Redesigning a minibinder against a dienelactone hydrolase family protein

Our target came from a bacterial dienelactone hydrolase family protein: MTQANLEAALGWLEAQGMAKVGVMGWCFGGAWTLEAALFAPDKVDAAVIYYGRLITDPHALEALQAPVLGIFGDLDQGIPLDSVRAFEAALKELGKPADIRIYEGADHAFANPSGTRYKADAAEDAWARTLTFFATHLGR

The starting minibinder had 91 residues: MAKKRKVGLLILDGSGEISPVIVEEDEDEEETEARLEKGLKAARRARRKARKSKDDDEVIDEVVPLDDEESFVRVRYVKNPDRLDELLDER

Let us look at the site. The binder's first strand paired, backbone to backbone, with the target strand running from Lys20 to Trp26. On one side, the binder's second strand and second helix met the target helix bearing Leu6, Trp12 and Leu13. On the other, its first helix lay against the target's Trp127, Leu131, Phe134 and Ala135.

Every structure and outcome here was a computed prediction, and none came from experiment. A script chose the substitutions, and each trial was made on the best design so far, which I will call the incumbent.

Trial 1 made Ile18→Glu in the binder's second strand, and its predicted hold on the target was looser than the incumbent's. Isoleucine had rested against the target's Asn5 and Leu6, whereas glutamate touched Ala9 instead. A negative charge probably suited this partly nonpolar surface less well than a hydrocarbon side chain did.

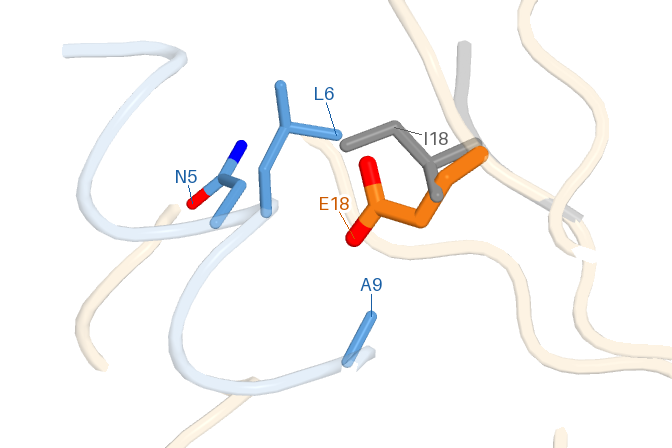
Ile18→Glu, with the old side chain gray, the new one orange, and the target's Asn5, Leu6 and Ala9 blue. Here and below, any dashes link polar atoms that lie close in one sampled model; the text goes by what most predictions agree on, which may be fewer bonds.

In trial 2, Leu12→Ser in the first strand was predicted to leave a poorer binder. Serine kept the backbone hydrogen bonds to the target's Met24 and Trp26 and still touched Gly29 and Trp32, but no longer reached Leu6 or Val23. I would infer that a small polar group left this hydrophobic space underfilled.

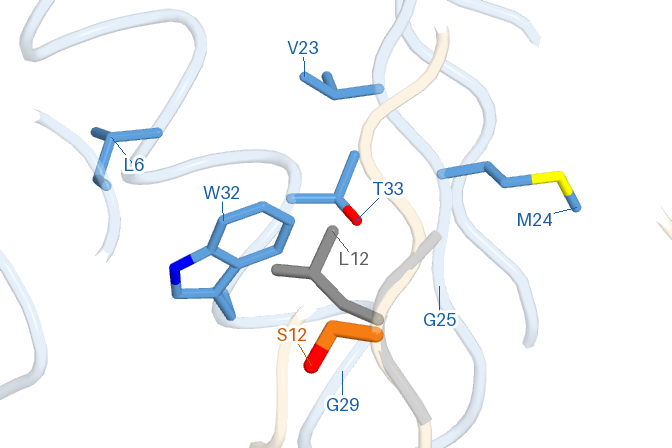
Leu12→Ser among the target's Leu6, Val23, Gly29 and Trp32.

Trial 3 combined Gly8→Gln, Leu10→Arg and Leu12→Val in the first strand with Glu33→Pro in the first helix, and modelled binding was far weaker than the incumbent's. No reliable bound arrangement emerged. The binder's Leu10 had nestled among the target's Ala9, Leu10, Leu13 and Val23, an awkward home for a charge, and proline tends to disrupt helices, but the trial could not apportion blame.

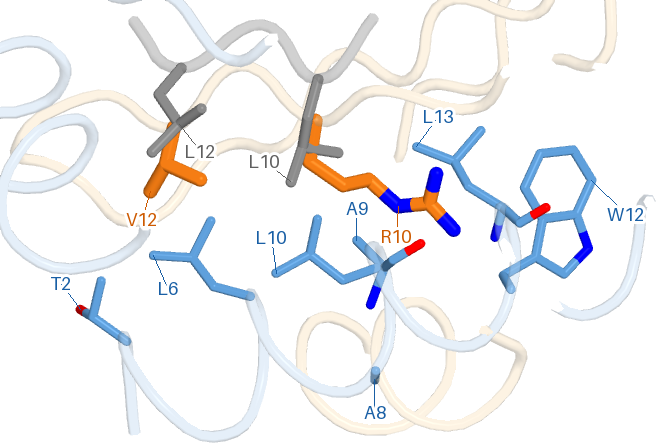
Leu12→Val and Leu10→Arg, laid onto the earlier design's pose, near the target's Leu6, Ala9, Leu10 and Leu13.

Trial 4 took Gly8→Gln alone, and predicted binding was sharply down. Again the binder could not be placed with confidence. Glycine had hydrogen-bonded through its backbone to the target's Lys20 and Gly22, and a side chain here probably crowded the neighbouring target helix. This substitution was enough for a large loss, though that did not clear its earlier companions.

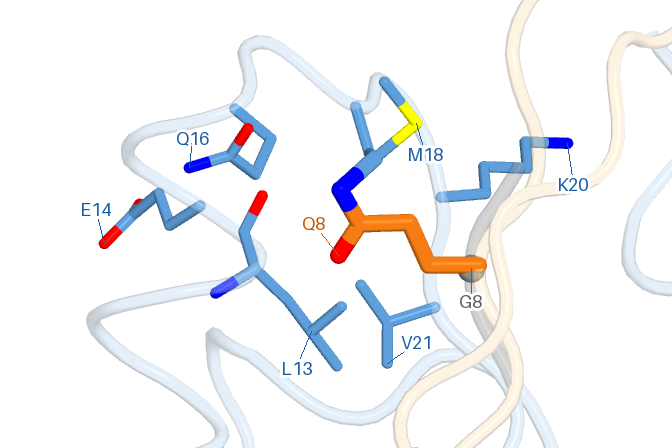
Gly8→Gln beside the target's Leu13, Gln16, Lys20 and Val21.

With Lys6→Ile in trial 5, the modelled association deteriorated greatly, leaving no trustworthy pose. At the start of the first strand, lysine had lain against the target's Met18, hydrogen-bonded to the backbone of Gln16 and paired with Ala19. Isoleucine's shorter, branched side chain cannot donate a hydrogen bond, which may explain the loss.

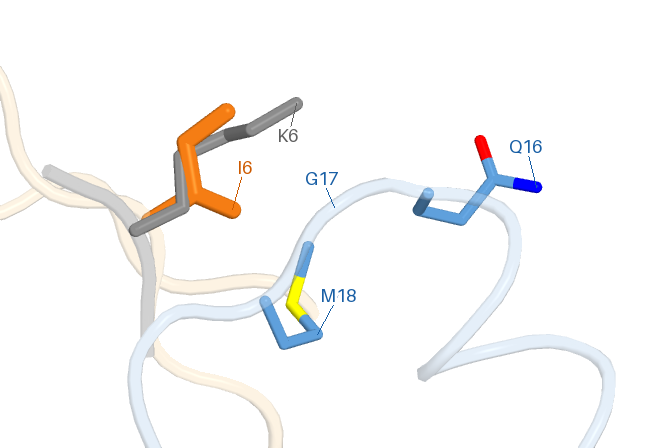
Lys6→Ile near the target's Gln16, Gly17 and Met18.

Carrying Arg5→Lys in the loop before that strand, the binder of trial 6 formed a weaker predicted interaction than the incumbent. Lysine still touched the target's Ala19, but gave up the contact with Arg140 and the hydrogen bond to the backbone of Leu138. The binder's Glu25 also lost its salt bridge to the target's Arg140. Since the charge was unchanged, arginine's reach and broad hydrogen-bonding tip probably mattered.

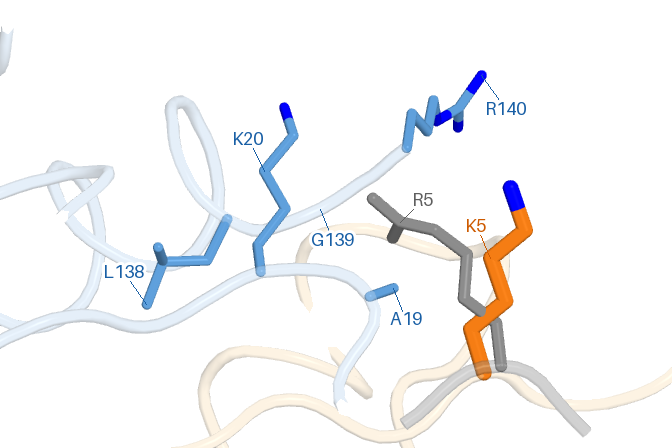
Arg5→Lys with the target's Ala19, Leu138 and Arg140.

Trial 7 brought together Arg5→Tyr, Ile11→Glu, Val21→Trp and Glu33→Tyr, and the computed hold was far looser. Tyr5 hydrogen-bonded to the target backbone at Leu138 and Gly139, while Trp21, like valine, only grazed the target's Leu13. Tyr33 lost glutamate's contacts with the target's Leu131 and Thr132. Glu11 set a charge against the target's nonpolar Met24 and Trp26, a plausible cost that was not tested alone.

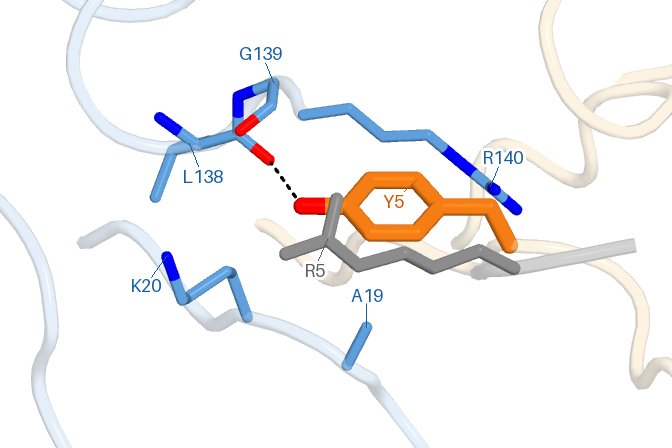
Arg5→Tyr with the target's Ala19, Leu138, Gly139 and Arg140.

In trial 8, Gly14→Asp was predicted to leave binding essentially unchanged, so the incumbent stayed. This loop position only skimmed the target from Trp26 to Gly29, before and after, and apparently had room for a small charged side chain.

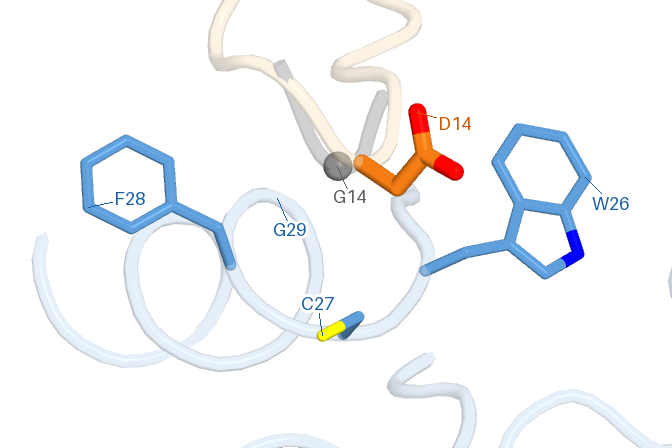
Gly14→Asp near the target's Trp26, Cys27, Phe28 and Gly29.

Trial 9 set Leu36→Tyr against the incumbent, and the two were expected to bind about equally. From the first helix, either side chain leaned on the target's Phe134 and Ala135. The larger ring seemed to fit without finding new partners, and it was not kept.

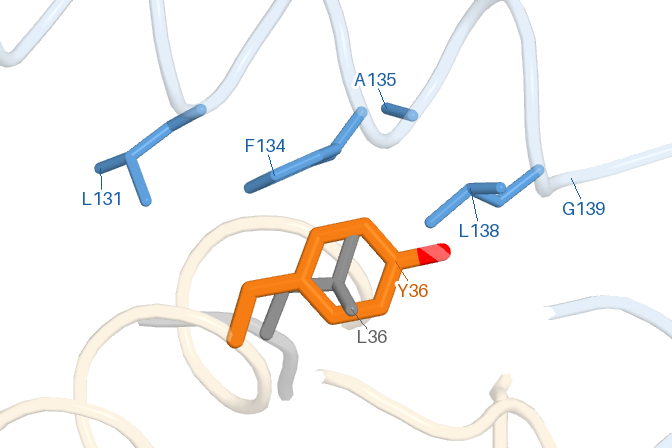
Leu36→Tyr beside the target's Leu131, Phe134 and Ala135.

For Lys6→Arg in trial 10, predicted binding was up, and the variant became the incumbent. Arginine made the same contacts with the target's Gln16, Met18 and Ala19, so these alone did not explain the gain. Taken with the isoleucine result, it suggested a preference for a long, positively charged hydrogen-bond donor.

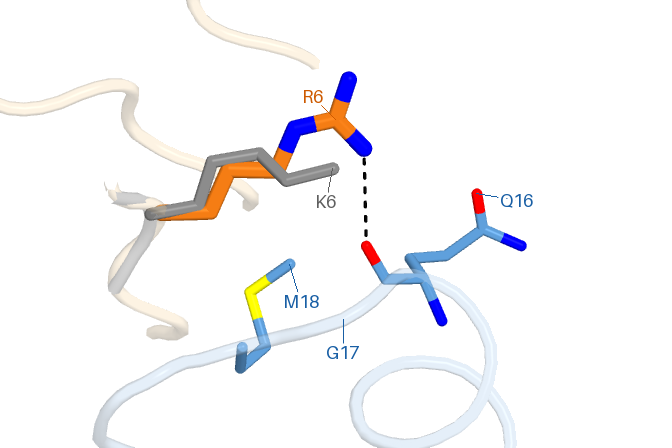
Lys6→Arg near the target's Gln16, Gly17 and Met18.

With Leu12→Asn, Ile22→Val, Glu33→Leu and Glu37→Asn in trial 11, the modelled association deteriorated. The binder's Val22 and Asn37 preserved their predecessors' contacts, but Leu33 lost the hydrogen bond to the target's Thr132, and Asn12 fell short of the target's Leu6 and Val23. That echoed serine at position 12, although any of the substitutions could have contributed.

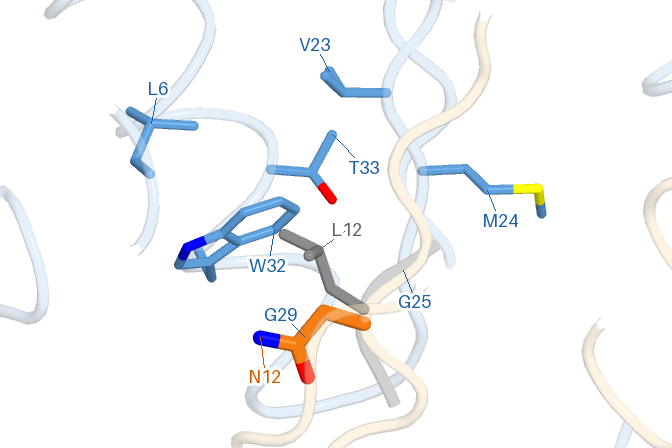
Leu12→Asn among the target's Leu6, Val23, Gly29 and Trp32.

Carrying Asp89→Ala in its second helix, the binder of trial 12 formed a stronger predicted interaction, and Ala89 joined Arg6 in the incumbent. Neither aspartate nor alanine consistently touched the target, so the contacts offered no explanation. Alanine favors helices more than aspartate does and may have steadied the binder itself.

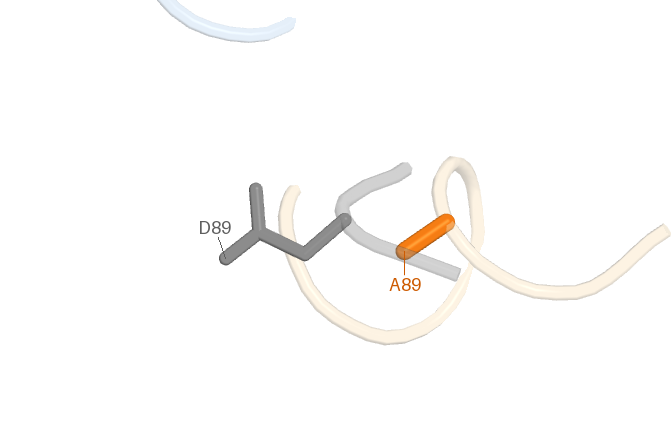
Asp89→Ala, with no target residue close enough to be drawn.

Trial 13 made Leu84→Ile in the same helix, and the predicted hold was neither firmer nor looser. The side chain stayed on the target's Asn5 and exchanged Ala8 for Ala9. This looked like an even trade between similar hydrophobic contacts, and leucine remained.

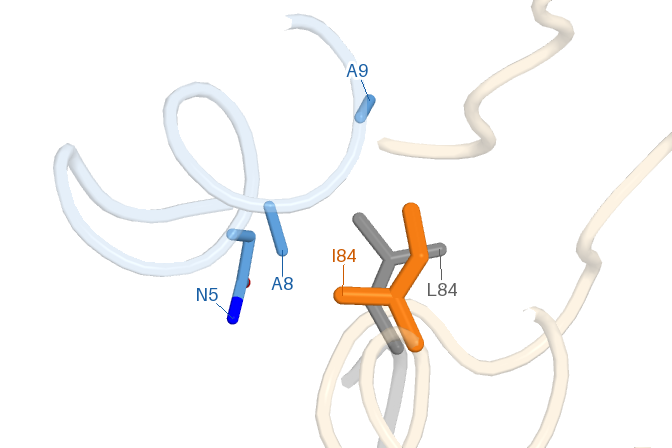
Leu84→Ile beside the target's Asn5, Ala8 and Ala9.

In trial 14, Ile18→Met, Glu25→Asp, Arg74→Tyr and Leu84→Phe were predicted to leave binding about where it was, and none was kept. Met18 preserved contact with the target's Met1, Asn5 and Leu6, and Asp25 stayed at the fringe. Tyr74, in the fourth strand, lay on the target's Trp12 as arginine had, while Phe84 additionally reached the target's Ala9. These positions seemed tolerant, though opposing effects could have cancelled.

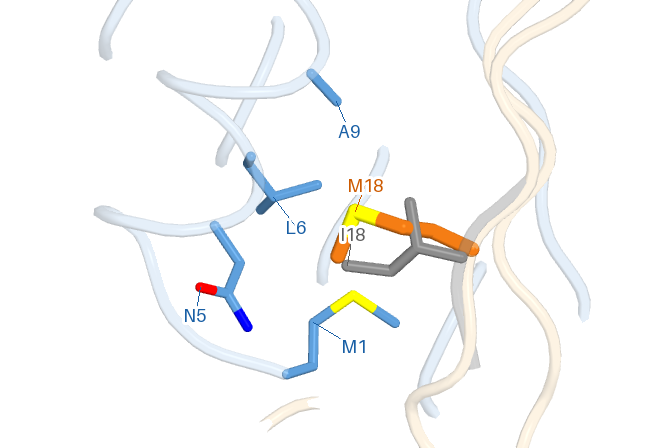
Ile18→Met with the target's Met1, Asn5, Leu6 and Ala9.

Trial 15 set Leu12→Ile, Gly14→Ser, Pro20→Leu and Leu36→Ile against the incumbent, and the variant was computed to bind tighter, so all were carried forward. Ile12 let go of the target's Met1 and Val23 but retained Leu6, Gly29, Trp32 and the strand pairing. Ser14 remained peripheral, and Ile36 stayed on the target's Phe134 and Ala135. In the second strand, Leu20 reached the target's Ala9 as well as Trp12 and Leu13. Replacing proline could have improved both packing and strand geometry, but no variant isolated that effect.

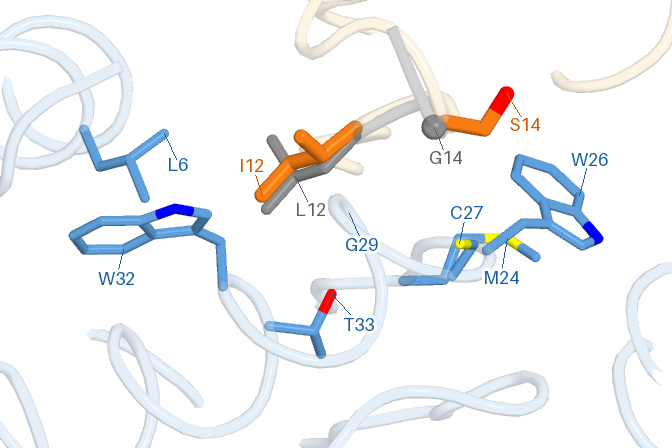
Leu12→Ile and Gly14→Ser near the target's Leu6, Trp26, Gly29 and Trp32.

For Arg5→Pro, Gly8→Lys, Glu33→Gln and Leu40→Ile in trial 16, predicted binding was down. Lys8 kept the strand pairing and added contacts around the target's Leu13, Gln16 and Val21, yet the binder's Arg6 came away from the target's Met18 and Ala19, perhaps through crowding. Pro5 and Gln33 lost hydrogen bonds to the target's Leu138 and Thr132 respectively, and Ile40 lost the target's Met24. New contacts in one place thus came with losses along the interface.

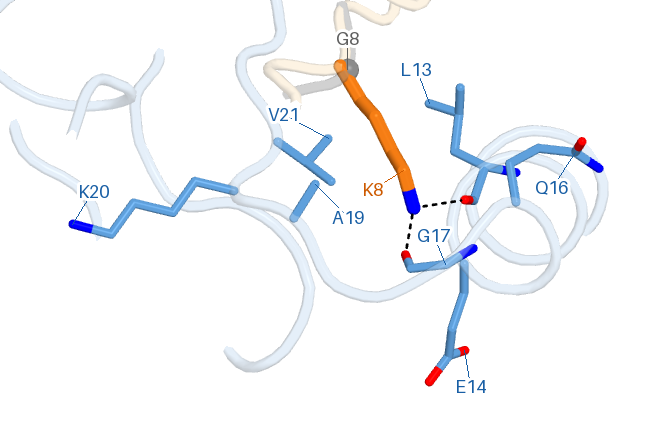
Gly8→Lys among the target's Leu13, Gln16, Gly17, Ala19 and Val21.

With Lys3→Val in trial 17, the modelled association seemed to hold steady, and the incumbent stood. Neither side chain at this loop position made lasting contact with the target, which probably explained the indifference.

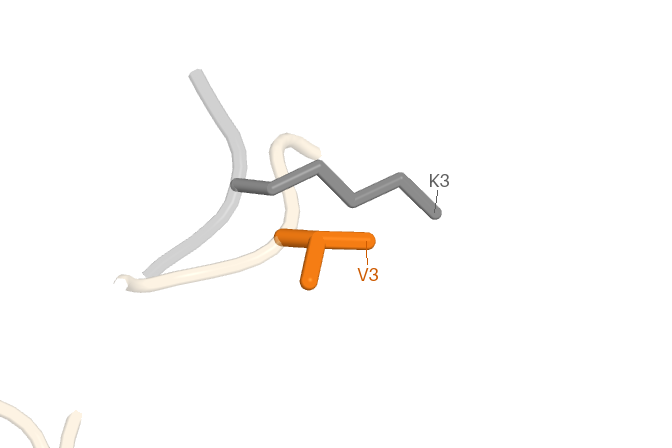
Lys3→Val, with no target residue near enough to appear.

Carrying Leu9→Met, Leu10→Val, Ile22→Tyr and Glu29→His, the binder of trial 18 formed a far weaker predicted interaction. Met9 kept the target's Phe134 but lost Gly22, and His29 traded a hydrogen bond to the target's Thr136 for contact with Ala135. The binder's Val10 and Tyr22 kept the same partners. Such modest shifts did not account for so large a loss, though resizing side chains in the central strands may have spoiled the fit.

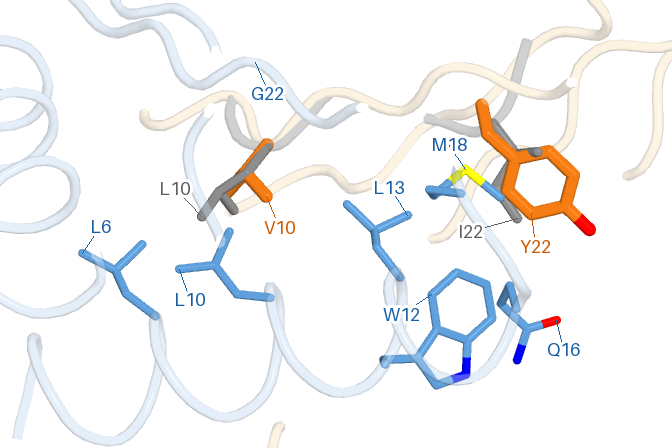
Leu10→Val and Ile22→Tyr with the target's Leu10, Trp12, Gln16 and Met18.

Trial 19 made Glu27→Asn in a binder loop, and the predicted hold was about as firm as the incumbent's. Glutamate had only brushed the target's Arg140, whereas asparagine hydrogen-bonded to it. A bond at the rim, competing with water, may have been worth little, and the substitution was not kept.

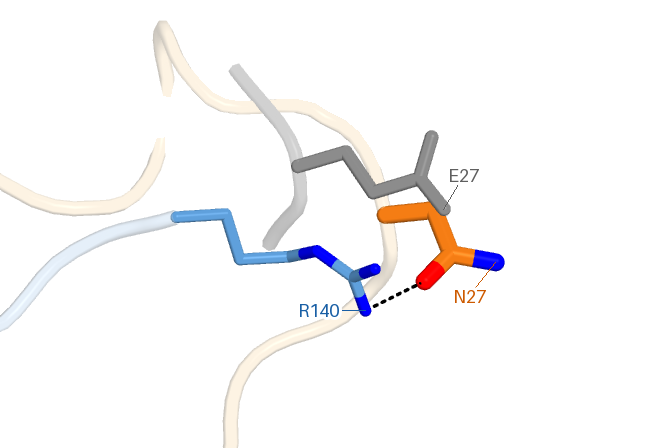
Glu27→Asn beside the target's Arg140.

The best design was therefore that of trial 15, predicted to bind far better than the start and with a confidently modelled interface. It carried Lys6→Arg, Leu12→Ile, Gly14→Ser, Pro20→Leu, Leu36→Ile and Asp89→Ala: MAKKRRVGLLIIDSSGEISLVIVEEDEDEEETEARIEKGLKAARRARRKARKSKDDDEVIDEVVPLDDEESFVRVRYVKNPDRLDELLAER

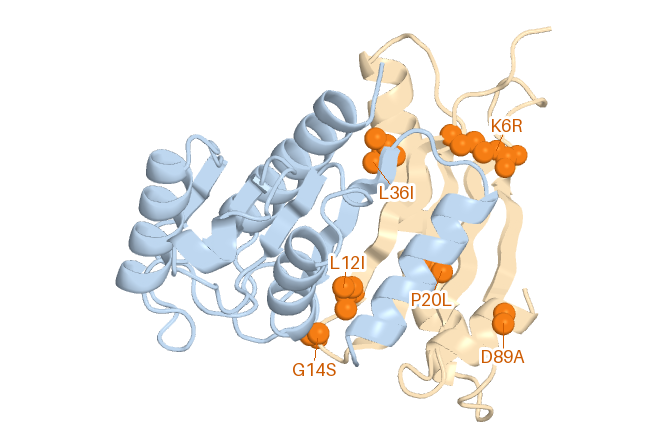
The final complex, with the target pale blue, the binder pale orange, and side chains that differ from the start as orange spheres.

So what did this target want from a binder? The predictions favored a strand, binder positions 6 to 12, paired with the target's backbone. They preferred arginine at 5 and 6, glycine at 8, and a sizeable hydrophobic side chain at 12, with nonpolar residues retained at 7 and from 9 to 11. In the best design, the binder's Leu20 and Ile22 covered the target helix around Trp12, while its Ile36 and Leu40 met the opposite flank, where its Glu29, Glu33 and Glu37 supplied hydrogen bonds. Away from the contacts, alanine was favored over aspartate at 89.

The clearest things to avoid were glutamine at 8 and isoleucine at 6, followed by lysine at 5, serine at 12 and glutamate at 18. Charges at 10 or 11 and replacements of the binder's Glu33 appeared only in combinations that fared worse, so they remained suspects. Loop positions 3, 14 and 27 accepted the substitutions tried with little change in predicted binding.